Single replacements in a minibinder against an Oleaceae kinase domain protein

Target, a protein kinase domain-containing protein from Oleaceae (the sequence may be just one domain of it): MEWVKRKIRFLKRRNEKLSPWYIENGGKLLEGLIASSNGKYNIPYRVFTVEELNKAANYDFTGVSSDDSRLVMVDGTGYYISGIFQQRSILVKKFYGYATEDKGASYAVNDMVITVLMNRHKNALKVLACCLDLEIPAIIYEIGISYGLLHDLLFRRKEGNFKNNIGRSLSWSNRLKIATDVANVVVYLHTAFPTPIIHRDLSKQNIVIDHHGVAKLVDFSLCIALPPGESKVELELDVVAIRKGYVDPEYMTSGIITEKCDVYAFGIILLELLTGLMGQRLYLVDDQPILLPEYVKNHVDKNELSKIFDPTILGERSKIEQEQQLQAFSKLALRCTRDIGADRPEIIDVAKELVRIQRSVNPF

Starting design, a minibinder of 76 residues: MSSSSSKRKEYIEQIAEELKSILKKYERSHSHHGHHGHHDDDEDQKEEIDSQLTLIVALLESLGVDAEDFFDEVVS

The site lies near the target's N terminus, on a helical stretch running roughly from Trp3 to Ile34 and the loop that follows it. The early part mixes nonpolar side chains (Met1, Trp3, Val4, Ile8, Leu11) with basic ones (Lys5, Lys7, Arg9, Lys12). Further along come Tyr22, Ile23, Leu30 and Ile34, and then the loop through Asn42, Arg46 and Val47. The binder meets this surface with three helices.

Nothing here is measured in a lab: the structures are predicted, and each effect is judged from how a model rates the interface. Every design makes one replacement in the baseline, meaning the highest-ranked sequence up to that point, and is compared with it.

1. E61W. Glu61, near the end of the binder's second helix, hydrogen bonds to the target's Asn15. With tryptophan in its place, predicted affinity decreases. The model cannot place this binder reliably, so there are no new contacts to read. A plausible reason is that the large indole ring fits poorly where a slim, flexible side chain reached a polar partner. The starting design remains the baseline.

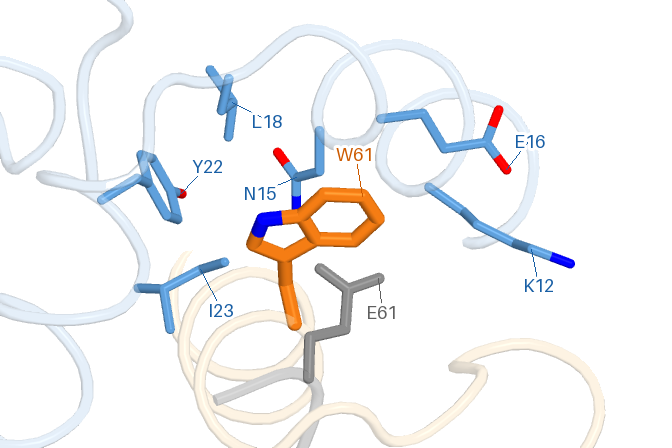
E61W beside target residues Lys12, Asn15, Tyr22 and Ile23, with the old side chain in gray, the new one in orange and the target's residues in blue. These views use one predicted model apiece and draw its polar contacts as dashes; the text goes by what most predictions agree on, which may be fewer bonds.

2. L53Y. The binder's Leu53 sits midway along helix 2, against Val4 and Lys7 of the target. The tyrosine design ranks lower, and its position on the target is uncertain. Leucine offers a compact, branched hydrocarbon surface to a valine and to the nonpolar stem of a lysine. Tyrosine is longer, flat and tipped with a hydroxyl, and probably suits that spot in neither shape nor polarity. Leu53 stays.

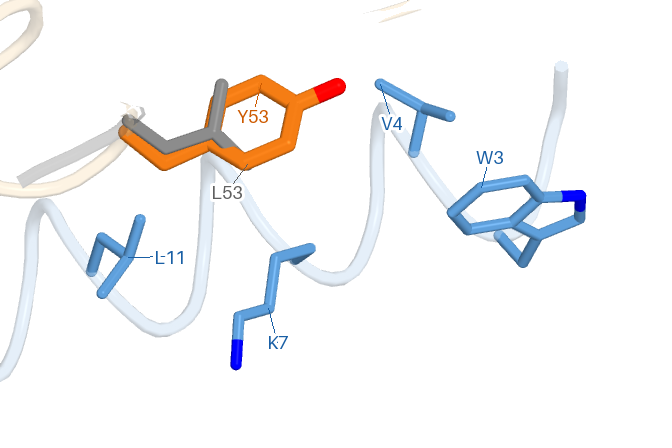
L53Y with the target's Trp3, Val4, Lys7 and Leu11.

3. F71Q. In binder helix 3, Phe71 rests on a patch made of the target's Met1, Val4, Lys5 and Ile8. Predicted affinity decreases with glutamine, and no dependable bound arrangement emerges. The patch is mostly hydrocarbon, so a smaller, polar side chain would be expected to cover less of it and to leave its amide short of partners. The replacement is dropped.

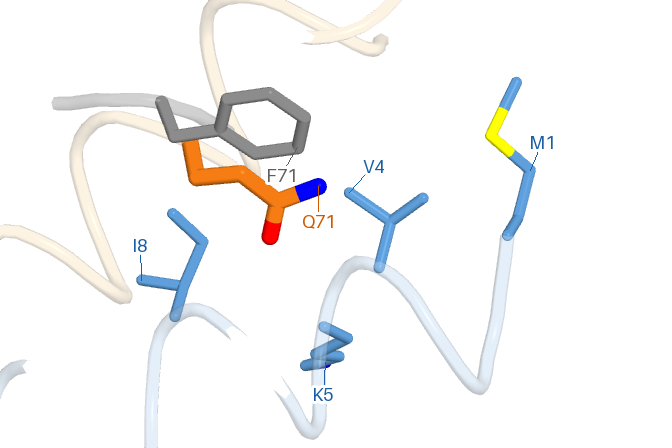
F71Q among target residues Met1, Val4, Lys5 and Ile8.

4. E18Q. Glu18, in the binder's first helix, has no persistent contact with the target. This design ranks higher. Gln18 lies against the target's Tyr41 and hydrogen bonds to its backbone. The two side chains are nearly the same size, but the amide can donate a hydrogen bond, which a charged carboxylate cannot, and it costs less to pull out of water. Either property could explain why glutamine settles against the loop. E18Q is carried forward as the new baseline.

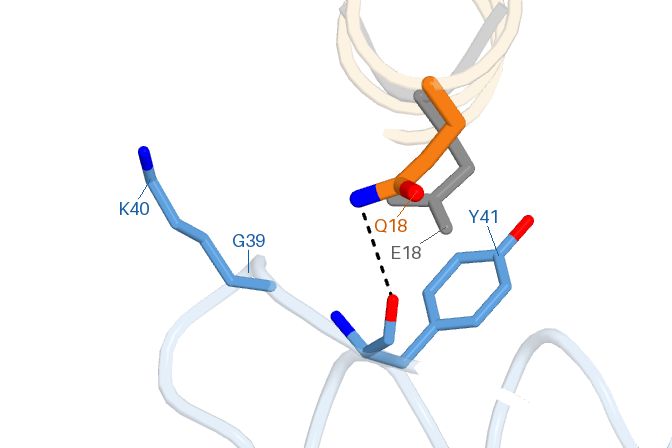
E18Q next to the target's Gly39, Lys40 and Tyr41.

5. D66E. Asp66 is in the binder loop between helices 2 and 3, where it forms a salt bridge with the target's Lys12. Lengthening it to glutamate decreases predicted affinity. Glu66 still pairs with Lys12, but the binder's Glu68 loses its own salt bridge to that lysine, and Glu61 loses its hydrogen bond to the target's Asn15. The extra methylene seems to disturb a shared polar network, so keeping the charge is not enough here. Asp66 is retained.

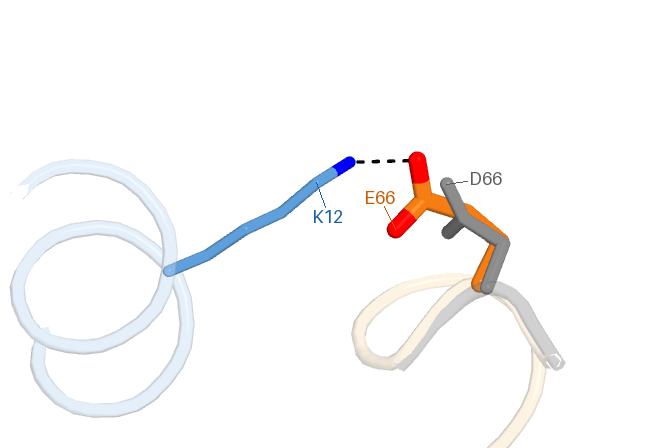
D66E and the target's Lys12.

6. E61Q. In the present baseline, the binder's Glu61 hydrogen bonds to target Asn15 and touches Ile23. With glutamine, the ranking is essentially unchanged. Gln61 keeps the hydrogen bond to Asn15, lies against that residue, and also bonds to the backbone of the target's Lys12. A polar side chain of similar size appears able to stand in for glutamate in this setting, as tryptophan could not. With no gain, the baseline keeps Glu61.

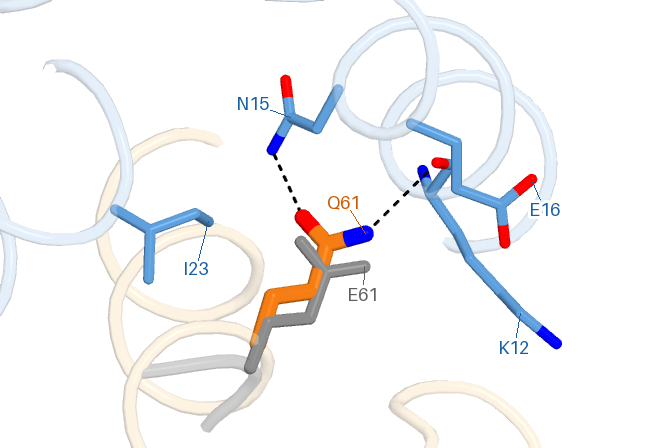
E61Q with target residues Lys12, Asn15, Glu16 and Ile23.

7. E68Y. Glu68, at the start of binder helix 3, leans on the target's Arg9 and forms salt bridges with Arg9 and Lys12. The design with tyrosine ranks lower, and the model does not settle on a binding mode for it. The likely cause is the loss of a negative charge between basic side chains, which a neutral aromatic ring would not make up for. The baseline is unchanged.

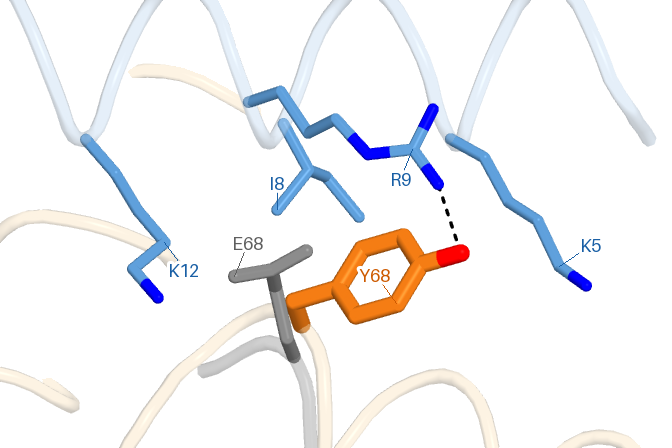
E68Y facing the target's Lys5, Ile8, Arg9 and Lys12.

8. L53R. This replacement returns to the helix 2 leucine that touches the target's Val4 and Lys7. Predicted affinity decreases sharply, and the modelled complex is too uncertain to yield contacts. Arginine would bring a long, charged side chain into a largely nonpolar spot, with the target's positive Lys7 alongside. As with tyrosine, the inference is a mismatch of shape and polarity, perhaps made worse by charge repulsion. The leucine is kept.

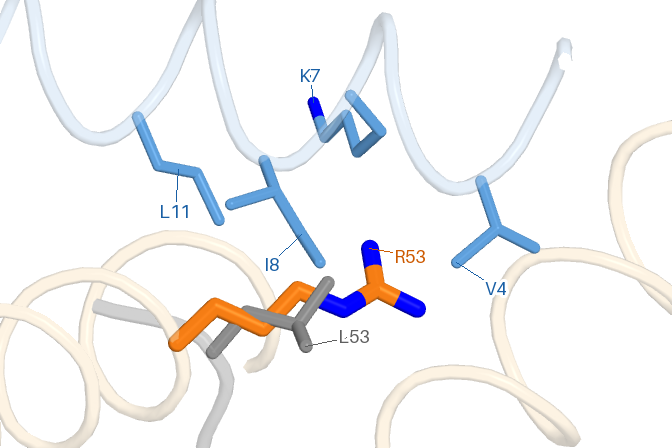
L53R near target residues Val4, Lys7, Ile8 and Leu11.

9. Q14F. Gln14, in binder helix 1, touches the target's Ile34 and Gly39. Phenylalanine brings a large increase in predicted affinity. Phe14 keeps those neighbors and extends to Leu30 and Leu33, so the ring probably covers a hydrophobic patch that the polar glutamine used poorly.

The rest of the interface adjusts too. The binder's Tyr11 gains a hydrogen bond to target Glu31, and Gln18 now touches and hydrogen bonds to Asn42. In helix 2, Ile49, Leu53 and Leu55 lose contact with the target's Trp3, Val4 and Ile43, respectively. Q14F joins E18Q in the baseline.

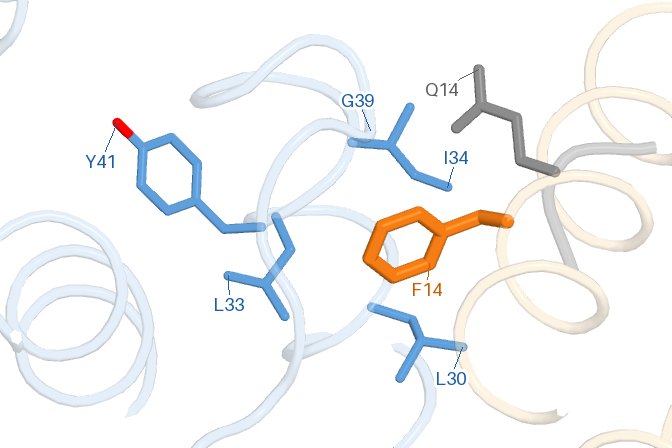
Q14F with the target's Leu30, Leu33, Ile34, Gly39 and Tyr41.

10. E61Q. The same replacement as in design 6 is now made alongside Phe14, in a baseline where the binder's Glu61 rests against target Lys12. This time the design ranks lower. Gln61 again touches Asn15 and hydrogen bonds to it and to the Lys12 backbone. The helix 2 contacts lost in design 9 return, while the binder's Gln18 and Ser21 come away from the target's Asn42.

The local bonds do not explain the decrease, since they match those in design 6. The binder may be shifting at the expense of helix 1, though that is uncertain. A replacement that is neutral in one background can evidently cost something in another, and Glu61 stays.

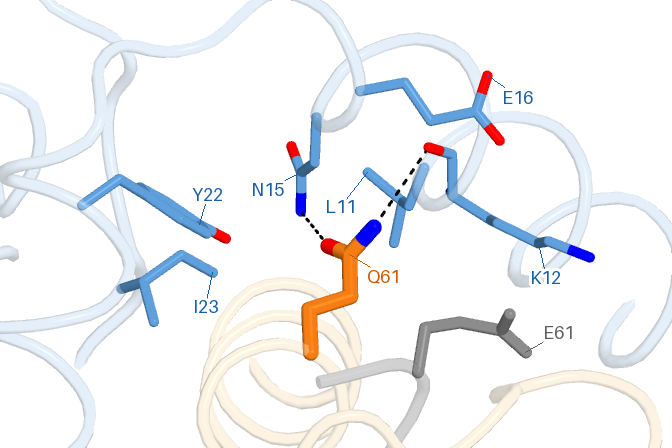
E61Q among target residues Leu11, Lys12, Asn15, Glu16, Tyr22 and Ile23.

11. K46L. Lys46, early in binder helix 2, makes no lasting contact with the target. Predicted affinity holds about level with leucine. Leu46 finds no steady partner either, and the binder's Leu23 loses touch with target Met1 at no evident cost. Added hydrophobicity presumably does little unless the side chain actually meets the target. The replacement is not adopted.

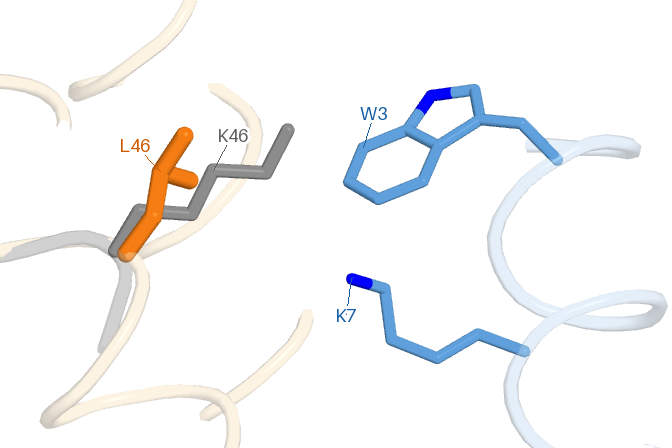
K46L with the target's Trp3 and Lys7.

12. S51A. Ser51 in binder helix 2 touches the target's Val47 and hydrogen bonds to its backbone. The alanine design ranks about the same. Ala51, which has no hydroxyl, sits against Arg46 instead. The binder's Phe14 gains contact with target Ile43, and Lys46 and Ile49 with Trp3, while Tyr11 leaves Glu31 and Gln18 loses its hydrogen bond to Asn42. These gains and losses may offset each other, and the serine's hydrogen bond looks dispensable. Ser51 remains in the baseline.

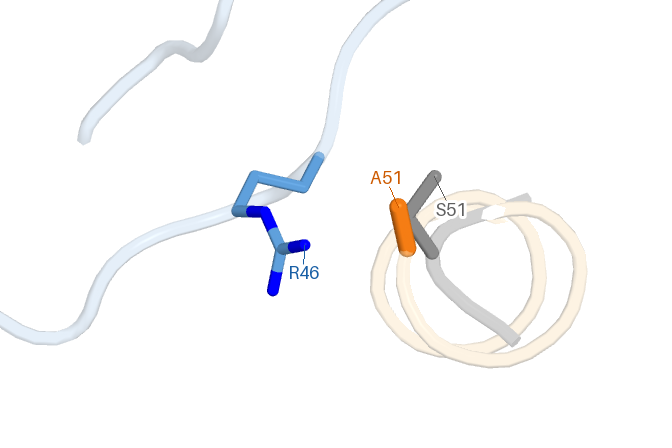
S51A beside the target's Arg46, with the old binder laid onto the new pose.

13. E13Q. Glu13, next to Phe14 in binder helix 1, has no regular partner on the target. Glutamine leaves predicted affinity much as it was, and Gln13 likewise stays clear of the interface. This is the same chemical change as E18Q, which suggests that the benefit at position 18 comes from its place beside the target loop and not simply from removing a negative charge. The baseline stands.

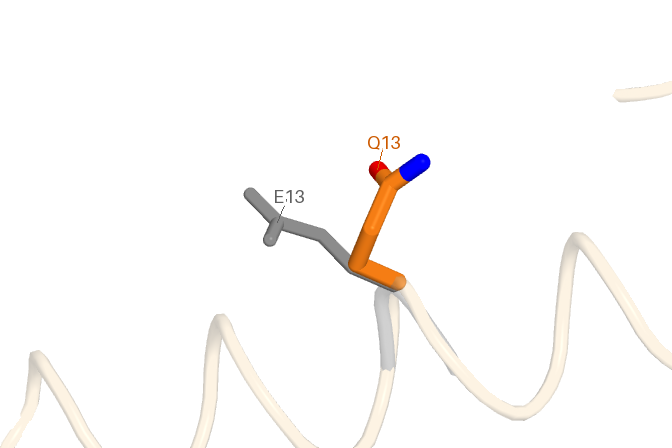
E13Q, with no target residue close enough to be drawn.

14. L59V. Leu59, late in binder helix 2, lies against the target's Gly26 and Leu30. With valine the design ranks far lower. Val59 still reaches Leu30 but no longer Gly26. In helix 1, Phe14 loses the target's Leu33, and Gln18 loses its hydrogen bonds to Asn42 and the Tyr41 backbone. Helix 2 picks up contacts with target Trp3, Val4 and Val47, which do not compensate.

Glycine leaves a hollow on a helix surface, and leucine is probably long enough to fill this one where valine falls short. Valine's branching close to the backbone also suits a helix less well. Leu59 is retained.

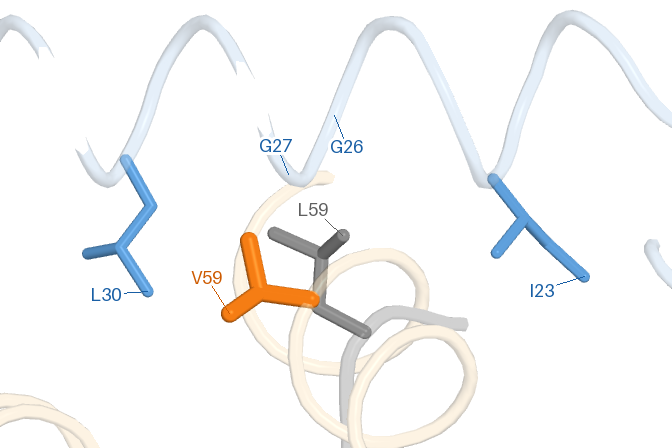
L59V opposite target residues Ile23, Gly26, Gly27 and Leu30.

15. L23I. The binder's Leu23, in helix 1, touches Met1 and Val4 at the very start of the target. Predicted affinity shows no clear change with isoleucine. Ile23 keeps the contact with Met1 and gives up the one with Val4. This edge of the interface seems to accept either branching pattern in a nonpolar side chain of this size. The baseline keeps leucine.

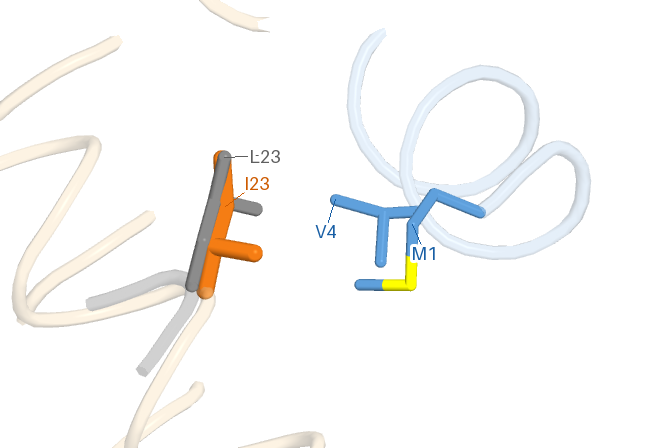
L23I with the target's Met1 and Val4.

16. E48I. Glu48 in binder helix 2 lies along the target's Arg46 without a salt bridge to it. The isoleucine design ranks about level with the baseline. Ile48 also lies along Arg46, and the binder's Asp44 loses its contact with target Gln86. The position appears to supply surface for the arginine to rest on, with little dependence on charge. The replacement is not carried forward.

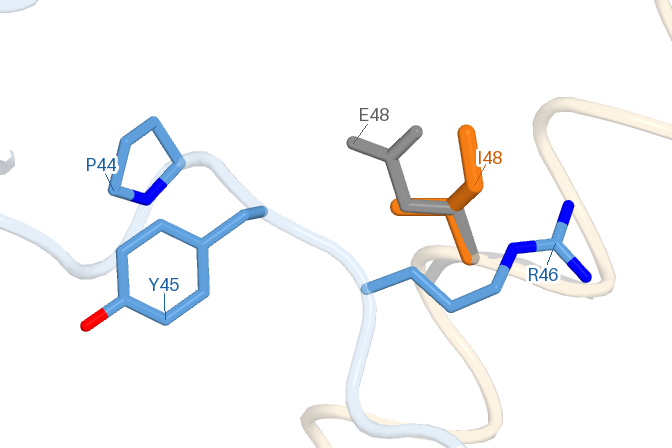
E48I next to target residues Pro44, Tyr45 and Arg46.

17. L53Q. In this baseline, the binder's Leu53 sits in helix 2 against the target's Lys7, Ile8 and Leu11. Predicted affinity decreases steeply with glutamine, and the model gives no trustworthy placement of the binder. Glutamine is uncharged and close to leucine in size, so bulk and charge cannot be the whole story at this position. What it shares with tyrosine and arginine is a polar end and the absence of leucine's branched hydrocarbon tip, which points to a need for snug nonpolar contact. Leu53 stays.

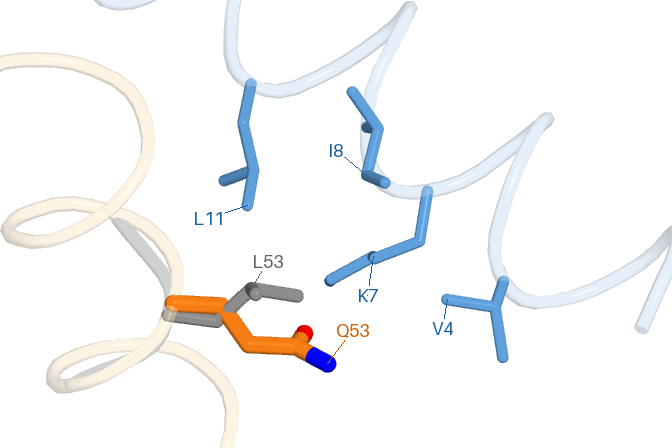
L53Q among the target's Val4, Lys7, Ile8 and Leu11.

The best design overall is design 9, which carries Q14F+E18Q. It ranks far higher than the starting design, and its interface is predicted with confidence.

Final sequence: MSSSSSKRKEYIEFIAEQLKSILKKYERSHSHHGHHGHHDDDEDQKEEIDSQLTLIVALLESLGVDAEDFFDEVVS

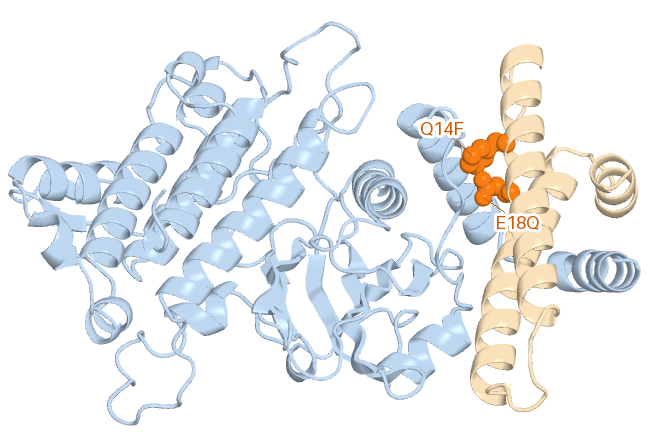
The whole final complex, with the target in pale blue, the binder in pale orange and the side chains that differ from the start as orange spheres.

For this target, the predictions favor well-fitted nonpolar side chains at four binder positions. Phe14 covers the target's Leu30, Leu33 and Ile34, and Leu59 reaches Gly26 and Leu30. Leu53 sits against Lys7, Ile8 and Leu11, while Phe71 covers Met1, Val4, Lys5 and Ile8. Around these, the predictions favor a neutral amide at binder position 18, where glutamine hydrogen bonds to the target loop from Tyr41 to Ile43. They also favor acidic residues toward the target's Arg9 and Lys12: aspartate at 66, glutamate at 68 and, with Phe14 present, glutamate at 61.

The changes to avoid, on the same computed evidence, are polar or charged side chains at 53, glutamine at 14 or 71, a shorter side chain at 59, a longer acid at 66, and aromatic rings at 61 or 68. Binder positions 13, 23, 46, 48 and 51 each tolerate the one replacement tried without a predicted gain, so they look like the places with the most freedom.